The target was Ubiquitin-related modifier 1.

Target sequence: MTELNITLQFSGGMELLFDKQIEIKTSIPSEINGVKTTMKELIEFVKDKHLKERPELFVDGDTVRPGILVLINDADWELEGELEYEVAEGDKIVFISTLHGG

Starting minibinder sequence: DSPEDQARLELLSRVIGKLGIIVEHLQDYLEENKGEPGSPGSKFLREMIERLKAMIAEEYAAYMAVANQ

Co-folded model of the target and the binder:
Amino acid sequence: MTELNITLQFSGGMELLFDKQIEIKTSIPSEINGVKTTMKELIEFVKDKHLKERPELFVDGDTVRPGILVLINDADWELEGELEYEVAEGDKIVFISTLHGG
Amino acid sequence: DSPEDQARLELLSRVIGKLGIIVEHLQDYLEENKGEPGSPGSKFLREMIERLKAMIAEEYAAYMAVANQ
Repeated sequence: MTELNITLQFSGGMELLFDKQIEIKTSIPSEINGVKTTMKELIEFVKDKHLKERPELFVDGDTVRPGILVLINDADWELEGELEYEVAEGDKIVFISTLHGG
Repeated sequence: DSPEDQARLELLSRVIGKLGIIVEHLQDYLEENKGEPGSPGSKFLREMIERLKAMIAEEYAAYMAVANQ
């Protein structure tokens, strides 16, 4: 079984949902049920393994809540394929919340 | 001029705009949560702001490259 070592970072208030942790270094299987691990699987993993409260403030369906910025190695994930991006060894994934009125 | 180029410009414009809004949000967040200068949390937030500004510059350059073809 191959594990991918990744770094998760949280900011803009997102860290409050993760026990005030701004950075988590963790590992995730490179495949889940015979399918390569993508951001879709990573988001579920983060929710199930690290999220401490209020999942509705992190996820909306199988993706992140609107208004959360997702970065993959200092690039907006919209440029990388969003949920379909295949996670790689050493990836740095950032989740930044915005505090919107409303 | 092509539909593909126009779609690329729209994507880059959206990304740049989103990053700018986040930078402003994080600057406000830093001000509201200002701790001791040099604290780990304050340093991390300042570095994140600088990383986002660098990303904006990079994406703007990509935008201009497509726009100037």

All structures and binding outcomes described here were computed, and none was measured.

The first mutant carried L26S, in the binder's first helix, where the leucine had rested against target I96. Predicted binding was reduced. The serine hardly reached I96, and binder H25 lost its hydrogen bonds to the backbone of target G12 and S97. A small polar side chain probably left a hydrophobic patch poorly covered. The starting design remained the incumbent, the best design so far.

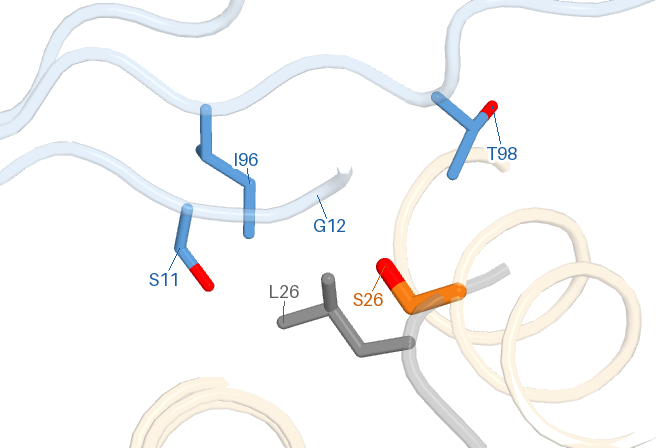
L26S near target S11, G12, I96 and T98, with the old side chain in gray, the new one in orange and target residues in blue. These views use one predicted model apiece and draw its polar contacts as dashes; the discussion ignores those that don't recur across predictions.

K18L+M55V altered both helices. Binder K18 had lain against target L69 and formed salt bridges with D76 and E78, while M55, in the second helix, had touched target L71, D74 and A75. Predicted binding was greatly reduced, and the mutant could not be placed reliably on the target. Leucine cannot form salt bridges and valine has less reach than methionine, so either substitution could have contributed.

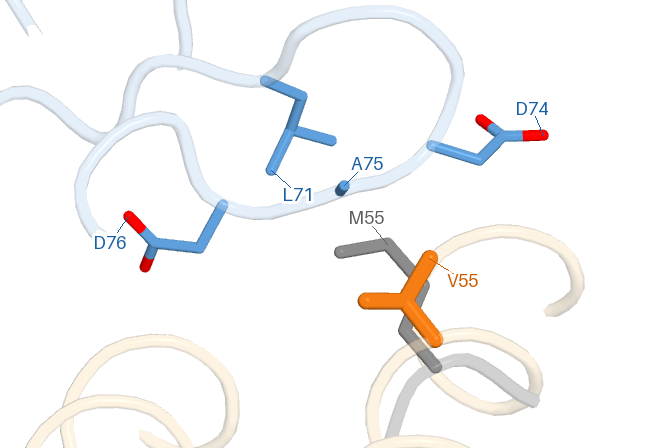
M55V, with the mutant laid onto the earlier design's pose, beside target L71, D74, A75 and D76.

L52K replaced a second-helix leucine that had contacted target I96. The result was a large reduction in predicted binding. No dependable model of the complex emerged, but a likely cause was the cost of burying a charged group against a hydrophobic part of the target's sheet.

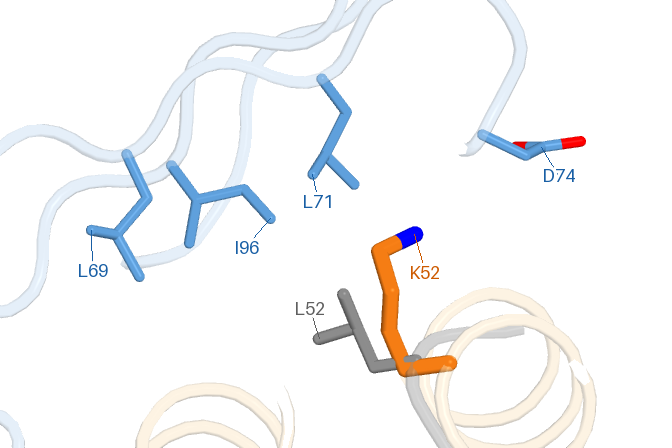
L52K shown with target L69, L71, D74 and I96.

M55N exchanged only the methionine that had lain across target L71, D74 and A75. This reduced predicted binding. The asparagine made a hydrogen bond to the backbone of D74 but gave up the packing, including that on L71. The new bond apparently did not repay the loss of nonpolar contact, perhaps because an amide must surrender bonds to water before it can bond to a protein.

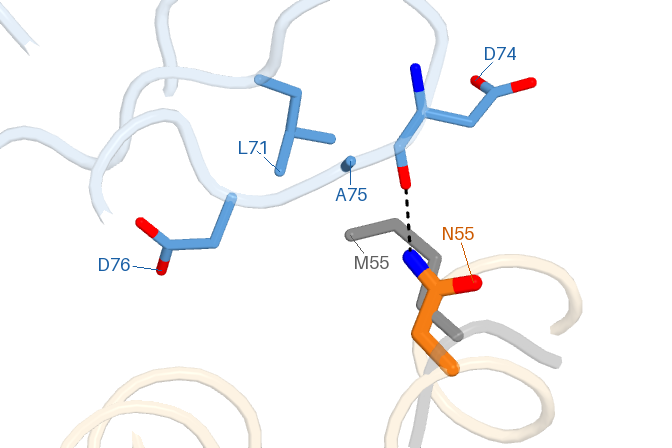
M55N beside target L71, D74, A75 and D76.

In L11K+M55I, the same methionine changed along with a first-helix leucine that had touched target E78 and L79. Predicted binding was reduced relative to the incumbent. Binder K11 kept contact with target L79 and hydrogen-bonded to the backbone of E78, while binder I55 packed only against target D74. Both sites had lost some packing, and this mutant alone could not show which loss mattered.

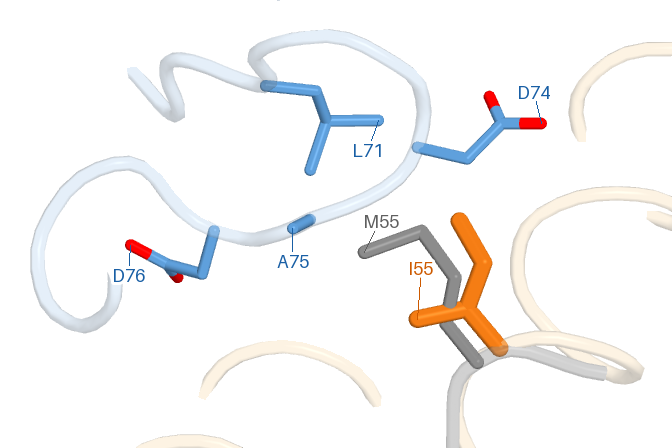
M55I next to target L71, D74, A75 and D76.

L11M+F44V again replaced the leucine beside target E78 and L79, together with a second-helix phenylalanine that had leaned on target Q9 and I22. The pair reduced predicted binding. Binder M11 retained only target L79, and binder V44 only target I22. Both new residues were still hydrophobic, which suggested that size and shape also mattered at one or both positions.

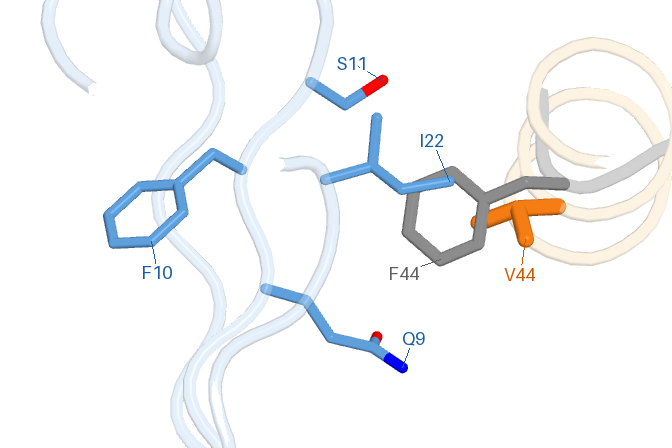
F44V with target Q9, F10, S11 and I22.

L19F enlarged a first-helix residue that had been in contact with target L69. Predicted binding was reduced. The ring reached target L71 and D76 as well as L69, but binder M55 lost contact with target A75. The phenylalanine may have crowded its neighbors, a reminder that touching more of the target need not mean fitting it better.

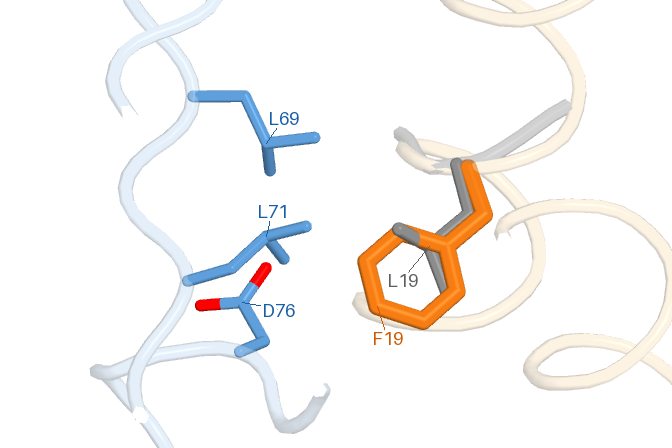
L19F among target L69, L71 and D76.

L11K+L45H changed the leucine that had packed against target E78 and L79 and a second-helix leucine that had only grazed target S11. A reduction in predicted binding followed. The lysine preserved both packing contacts, and the histidine added hydrogen bonds to target S11 and the backbone of G12. The contacts therefore did not explain the result, although partly burying polar groups might have carried a cost.

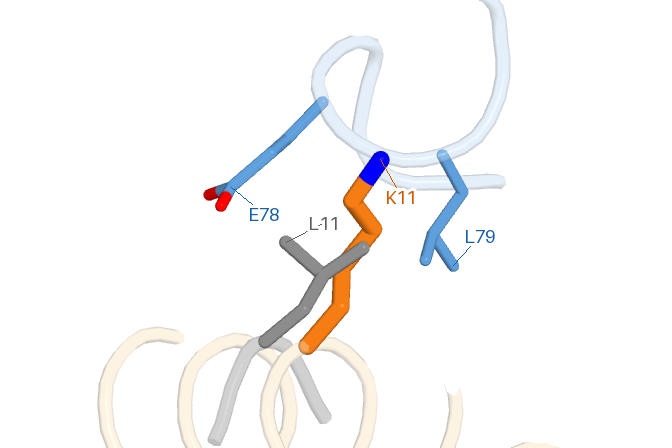
L11K beside target E78 and L79.

G41Q+E58R involved two second-helix positions that had made no lasting contact with the target. Predicted binding improved, and this mutant became the incumbent. Binder Q41 hydrogen-bonded to the backbone of target K20, and binder R58 to the backbone of target D74. Binder F44 also gained contact with target S11, although the first helix lost some contacts. Long polar side chains may have helped by securing the edges of the interface, but neither substitution was tested alone.

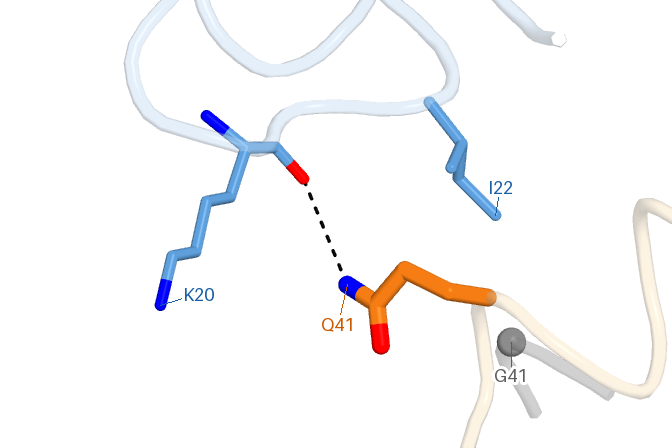
G41Q near target K20 and I22.

D1M, made on this new background, changed the binder's N-terminal residue, which had no stable contact with the target. It improved predicted binding and was carried forward. The methionine did not engage the target either, while binder Q41 lost its bond to target K20 and binder F44 its contact with target S11. Nothing in these contacts accounted for the gain.

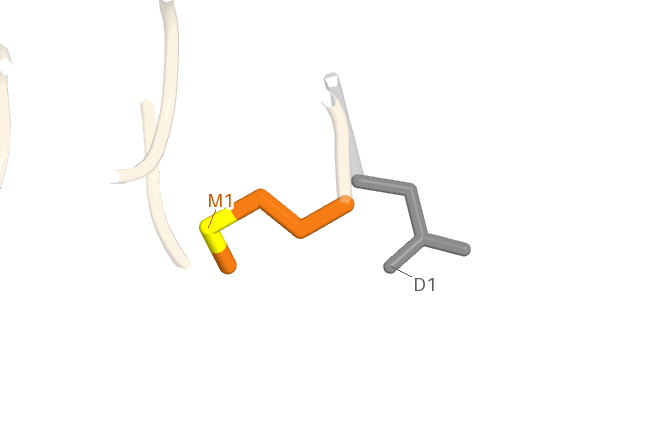
D1M, with no target residue close enough to be drawn.

M55I by itself replaced the methionine that had covered target L71, D74 and A75. Predicted binding was essentially unchanged, so the incumbent kept M55. The isoleucine touched only target D74, and contacts elsewhere shifted in both directions: binder L12 gained target L79, for example, while binder Y29 lost its hydrogen bond to target E15. A medium-sized hydrophobic side chain seemed adequate here even without reaching target L71. This cast suspicion on L11K in the earlier L11K+M55I mutant, although the background had since changed.

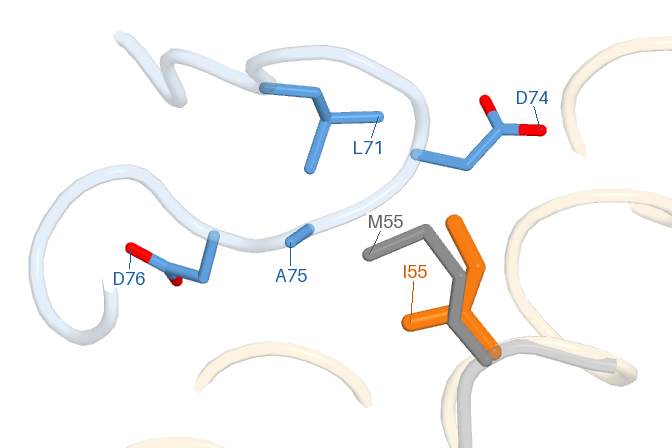
M55I shown against target L71, D74, A75 and D76.

Y29E+M55Y removed an aromatic ring from the first helix and added one to the second. Binder Y29 had touched target G12, G13 and H100 and hydrogen-bonded to E15, while binder M55 had met target L71, D74 and A75. Predicted binding was sharply reduced. The new glutamate sat close to target E15, where the like charges probably repelled each other. The new tyrosine packed along target D74, A75 and D76 and bonded to the D76 backbone, but binder R58 lost its bond to target D74, and binder L26 left target I96. Repulsion, excess bulk or both could have been responsible.

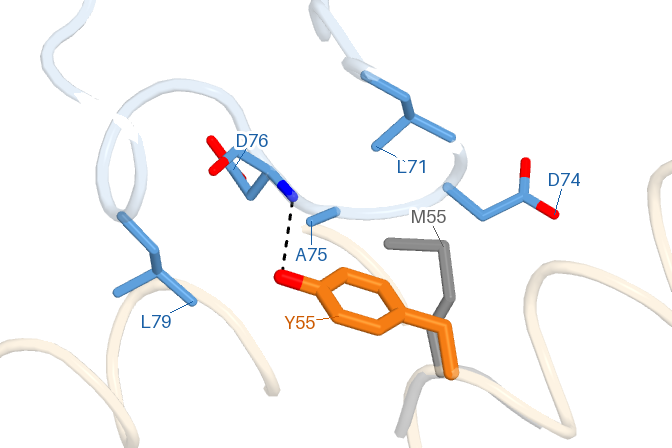
M55Y with target L71, D74, A75, D76 and L79.

M48D put aspartate in place of a second-helix methionine that had rested on target V94 and I96. This greatly reduced predicted binding. The aspartate found a hydrogen bond to target S11 but no longer covered either hydrophobic residue. As with L52K, a charge seemed poorly suited to this face of the sheet, and both signs of charge had now fared badly there.

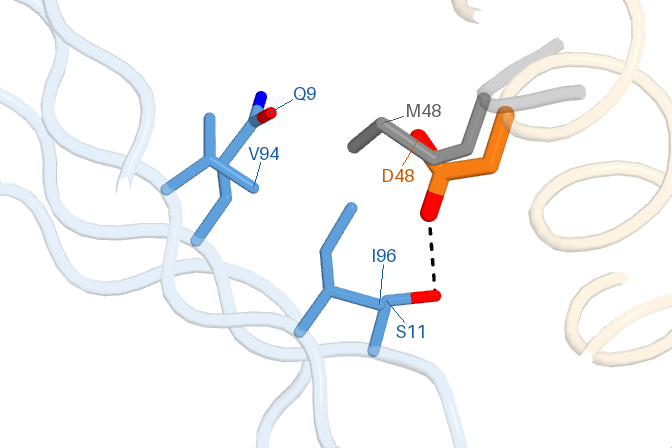
M48D near target Q9, S11, V94 and I96.

P37E+M55I changed a binder loop proline with no persistent target contact, along with the methionine beside target L71, D74 and A75. Predicted binding stayed about the same, and neither substitution was kept. The glutamate found no steady partner, and the isoleucine again touched only target D74. Binder Q41 gained contacts with target E15, K20 and I22 as the first helix shed some packing. The result was consistent with isoleucine being tolerated at binder position 55.

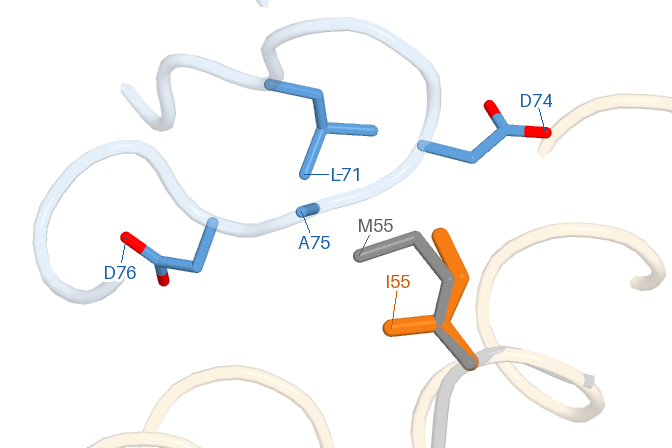
M55I, from the P37E+M55I mutant, beside target L71, D74, A75 and D76.

L11F+F44Q replaced a leucine that touched target L79 in the incumbent and the phenylalanine that lay against target Q9 and I22. The mutant showed reduced predicted binding. Binder F11 contacted target E78 and L79, while binder Q44 still touched target I22 and hydrogen-bonded to the backbone of target F10 and I22. Elsewhere, binder V15 lost target L79 and binder L52 lost target I96. Added bulk at one site or the missing ring at the other may have disturbed the seating of the helices.

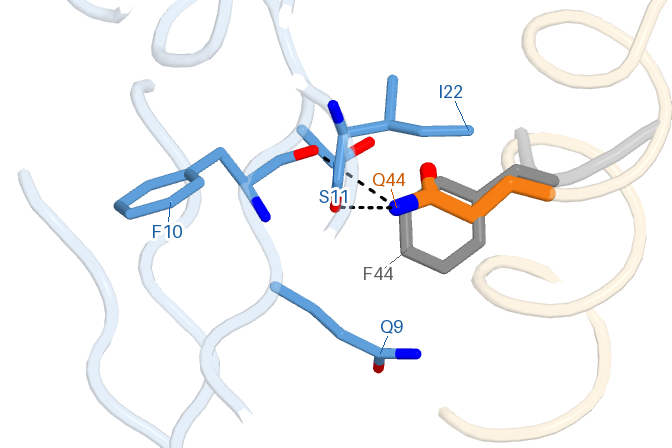
F44Q alongside target Q9, F10, S11 and I22.

L12E+F44Y altered a first-helix leucine that had just brushed target L79 and added a hydroxyl to the ring beside target Q9 and I22. Predicted binding was reduced. The glutamate remained at the fringe of the interface. The tyrosine bonded to the backbone of target F10 and I22 and kept its packing on the latter, but no longer packed on Q9. Burying the hydroxyl may have been costly, or the added negative charge may have been unfavorable near an acidic stretch of the target.

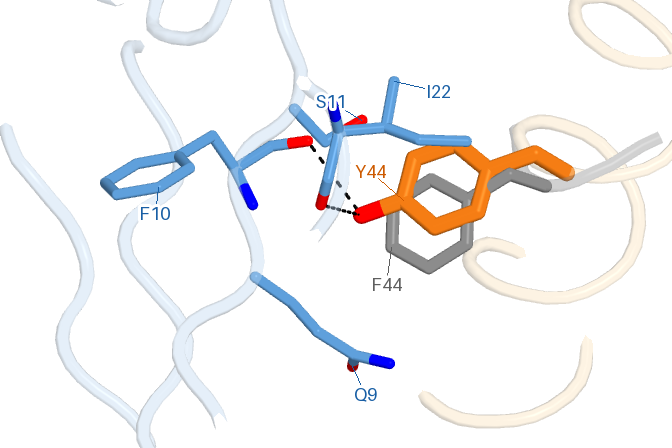
F44Y next to target Q9, F10, S11 and I22.

L45A+Y60S shortened two second-helix side chains. Binder L45 had made only glancing contact with target S11, and binder Y60 had no regular partner on the target. Predicted binding improved, making this mutant the incumbent. Neither new residue added a contact of its own. However, binder I22 regained target I96, and binder Q41 touched target E15 and recovered its bond to the K20 backbone, while binder Y29 and L52 lost contact with target G13 and I96, respectively. Removing bulk may have let the helices settle differently, though the two substitutions' effects could not be separated.

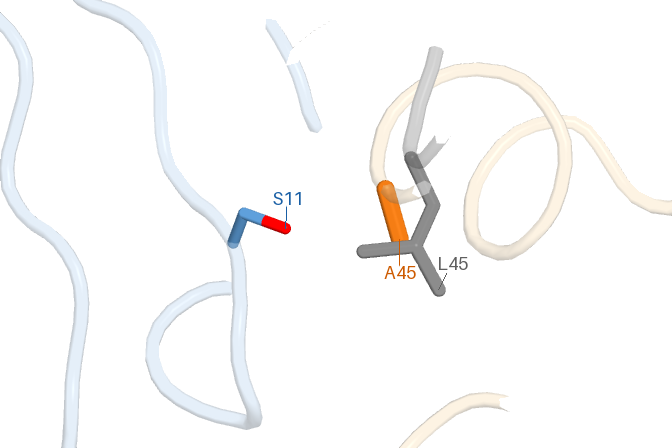
L45A near target S11.

V15K+Q41M changed a first-helix valine that had sat against target D76 and L79, plus the glutamine that had touched target E15 and I22 and bonded to the K20 backbone. Predicted binding was strongly reduced. The lysine formed salt bridges with target D76 and E78 and packed against E78 and L79, but binder L19 lost contact with target L69. The methionine touched target E15 and K20 without the hydrogen bond. That missing bond may have mattered, or the lysine may have competed with binder R14 and K18 for the same acidic partners.

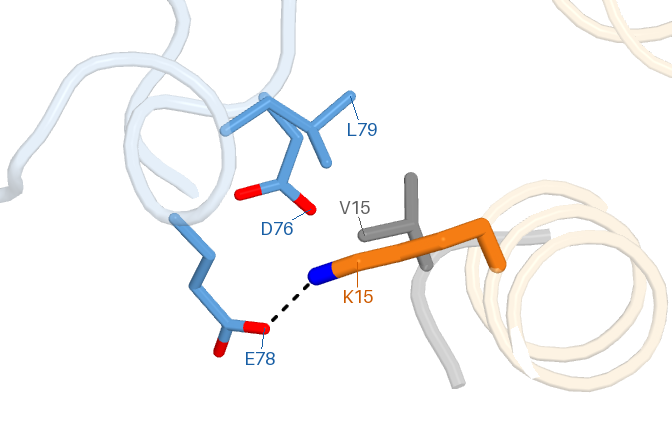
V15K beside target D76, E78 and L79.

The best design overall was therefore D1M+G41Q+L45A+E58R+Y60S, whose predicted binding was greatly improved over the start and whose interface was modelled with confidence.

Its sequence: MSPEDQARLELLSRVIGKLGIIVEHLQDYLEENKGEPGSPQSKFAREMIERLKAMIARESAAYMAVANQ

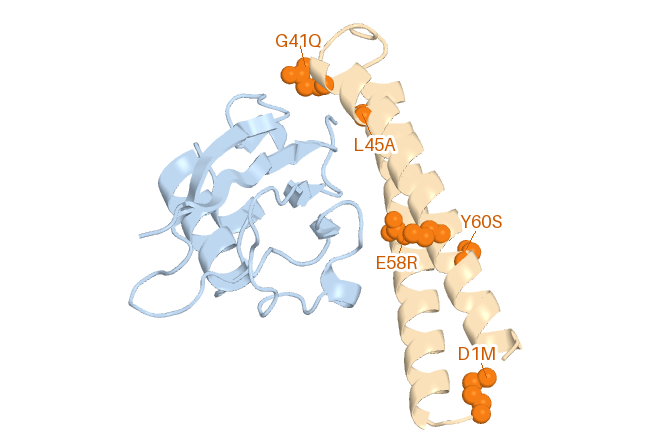
The whole final complex, with the target in pale blue, the binder in pale orange and the side chains that differ from the start as orange spheres.

Taken together, the predictions favored a hydrophobic center laid over the target's sheet. Binder L19, I22, L26 and M48 covered target L69, V94 and I96, and single substitutions argued for keeping binder positions 26, 48 and 52 nonpolar. Leucine was preferred to phenylalanine at 19. Position 55 accepted methionine or isoleucine but did less well with asparagine.

Around that center, the favored design matched target D76 and E78 with the positive charges of binder R14 and K18, and covered target L79 with binder L11 and V15. It retained binder Y29 beside target G12 and E15, binder F44 against target Q9 and I22, and binder R51 between target Q9 and D74. It also reached the target's backbone through the long polar side chains of binder Q41 and R58, and had small residues at 45 and 60. These preferences were less certain, since they rested on paired substitutions or modelled contacts alone, and the benefit of binder M1 remained unexplained.

The predictions disfavored charged or small polar residues in the hydrophobic center, and possibly an acidic residue next to target E15. New hydrogen bonds and salt bridges often failed to improve predicted binding when existing packing was given up, so the pattern favored was to preserve the nonpolar center and add polar contacts at its edges.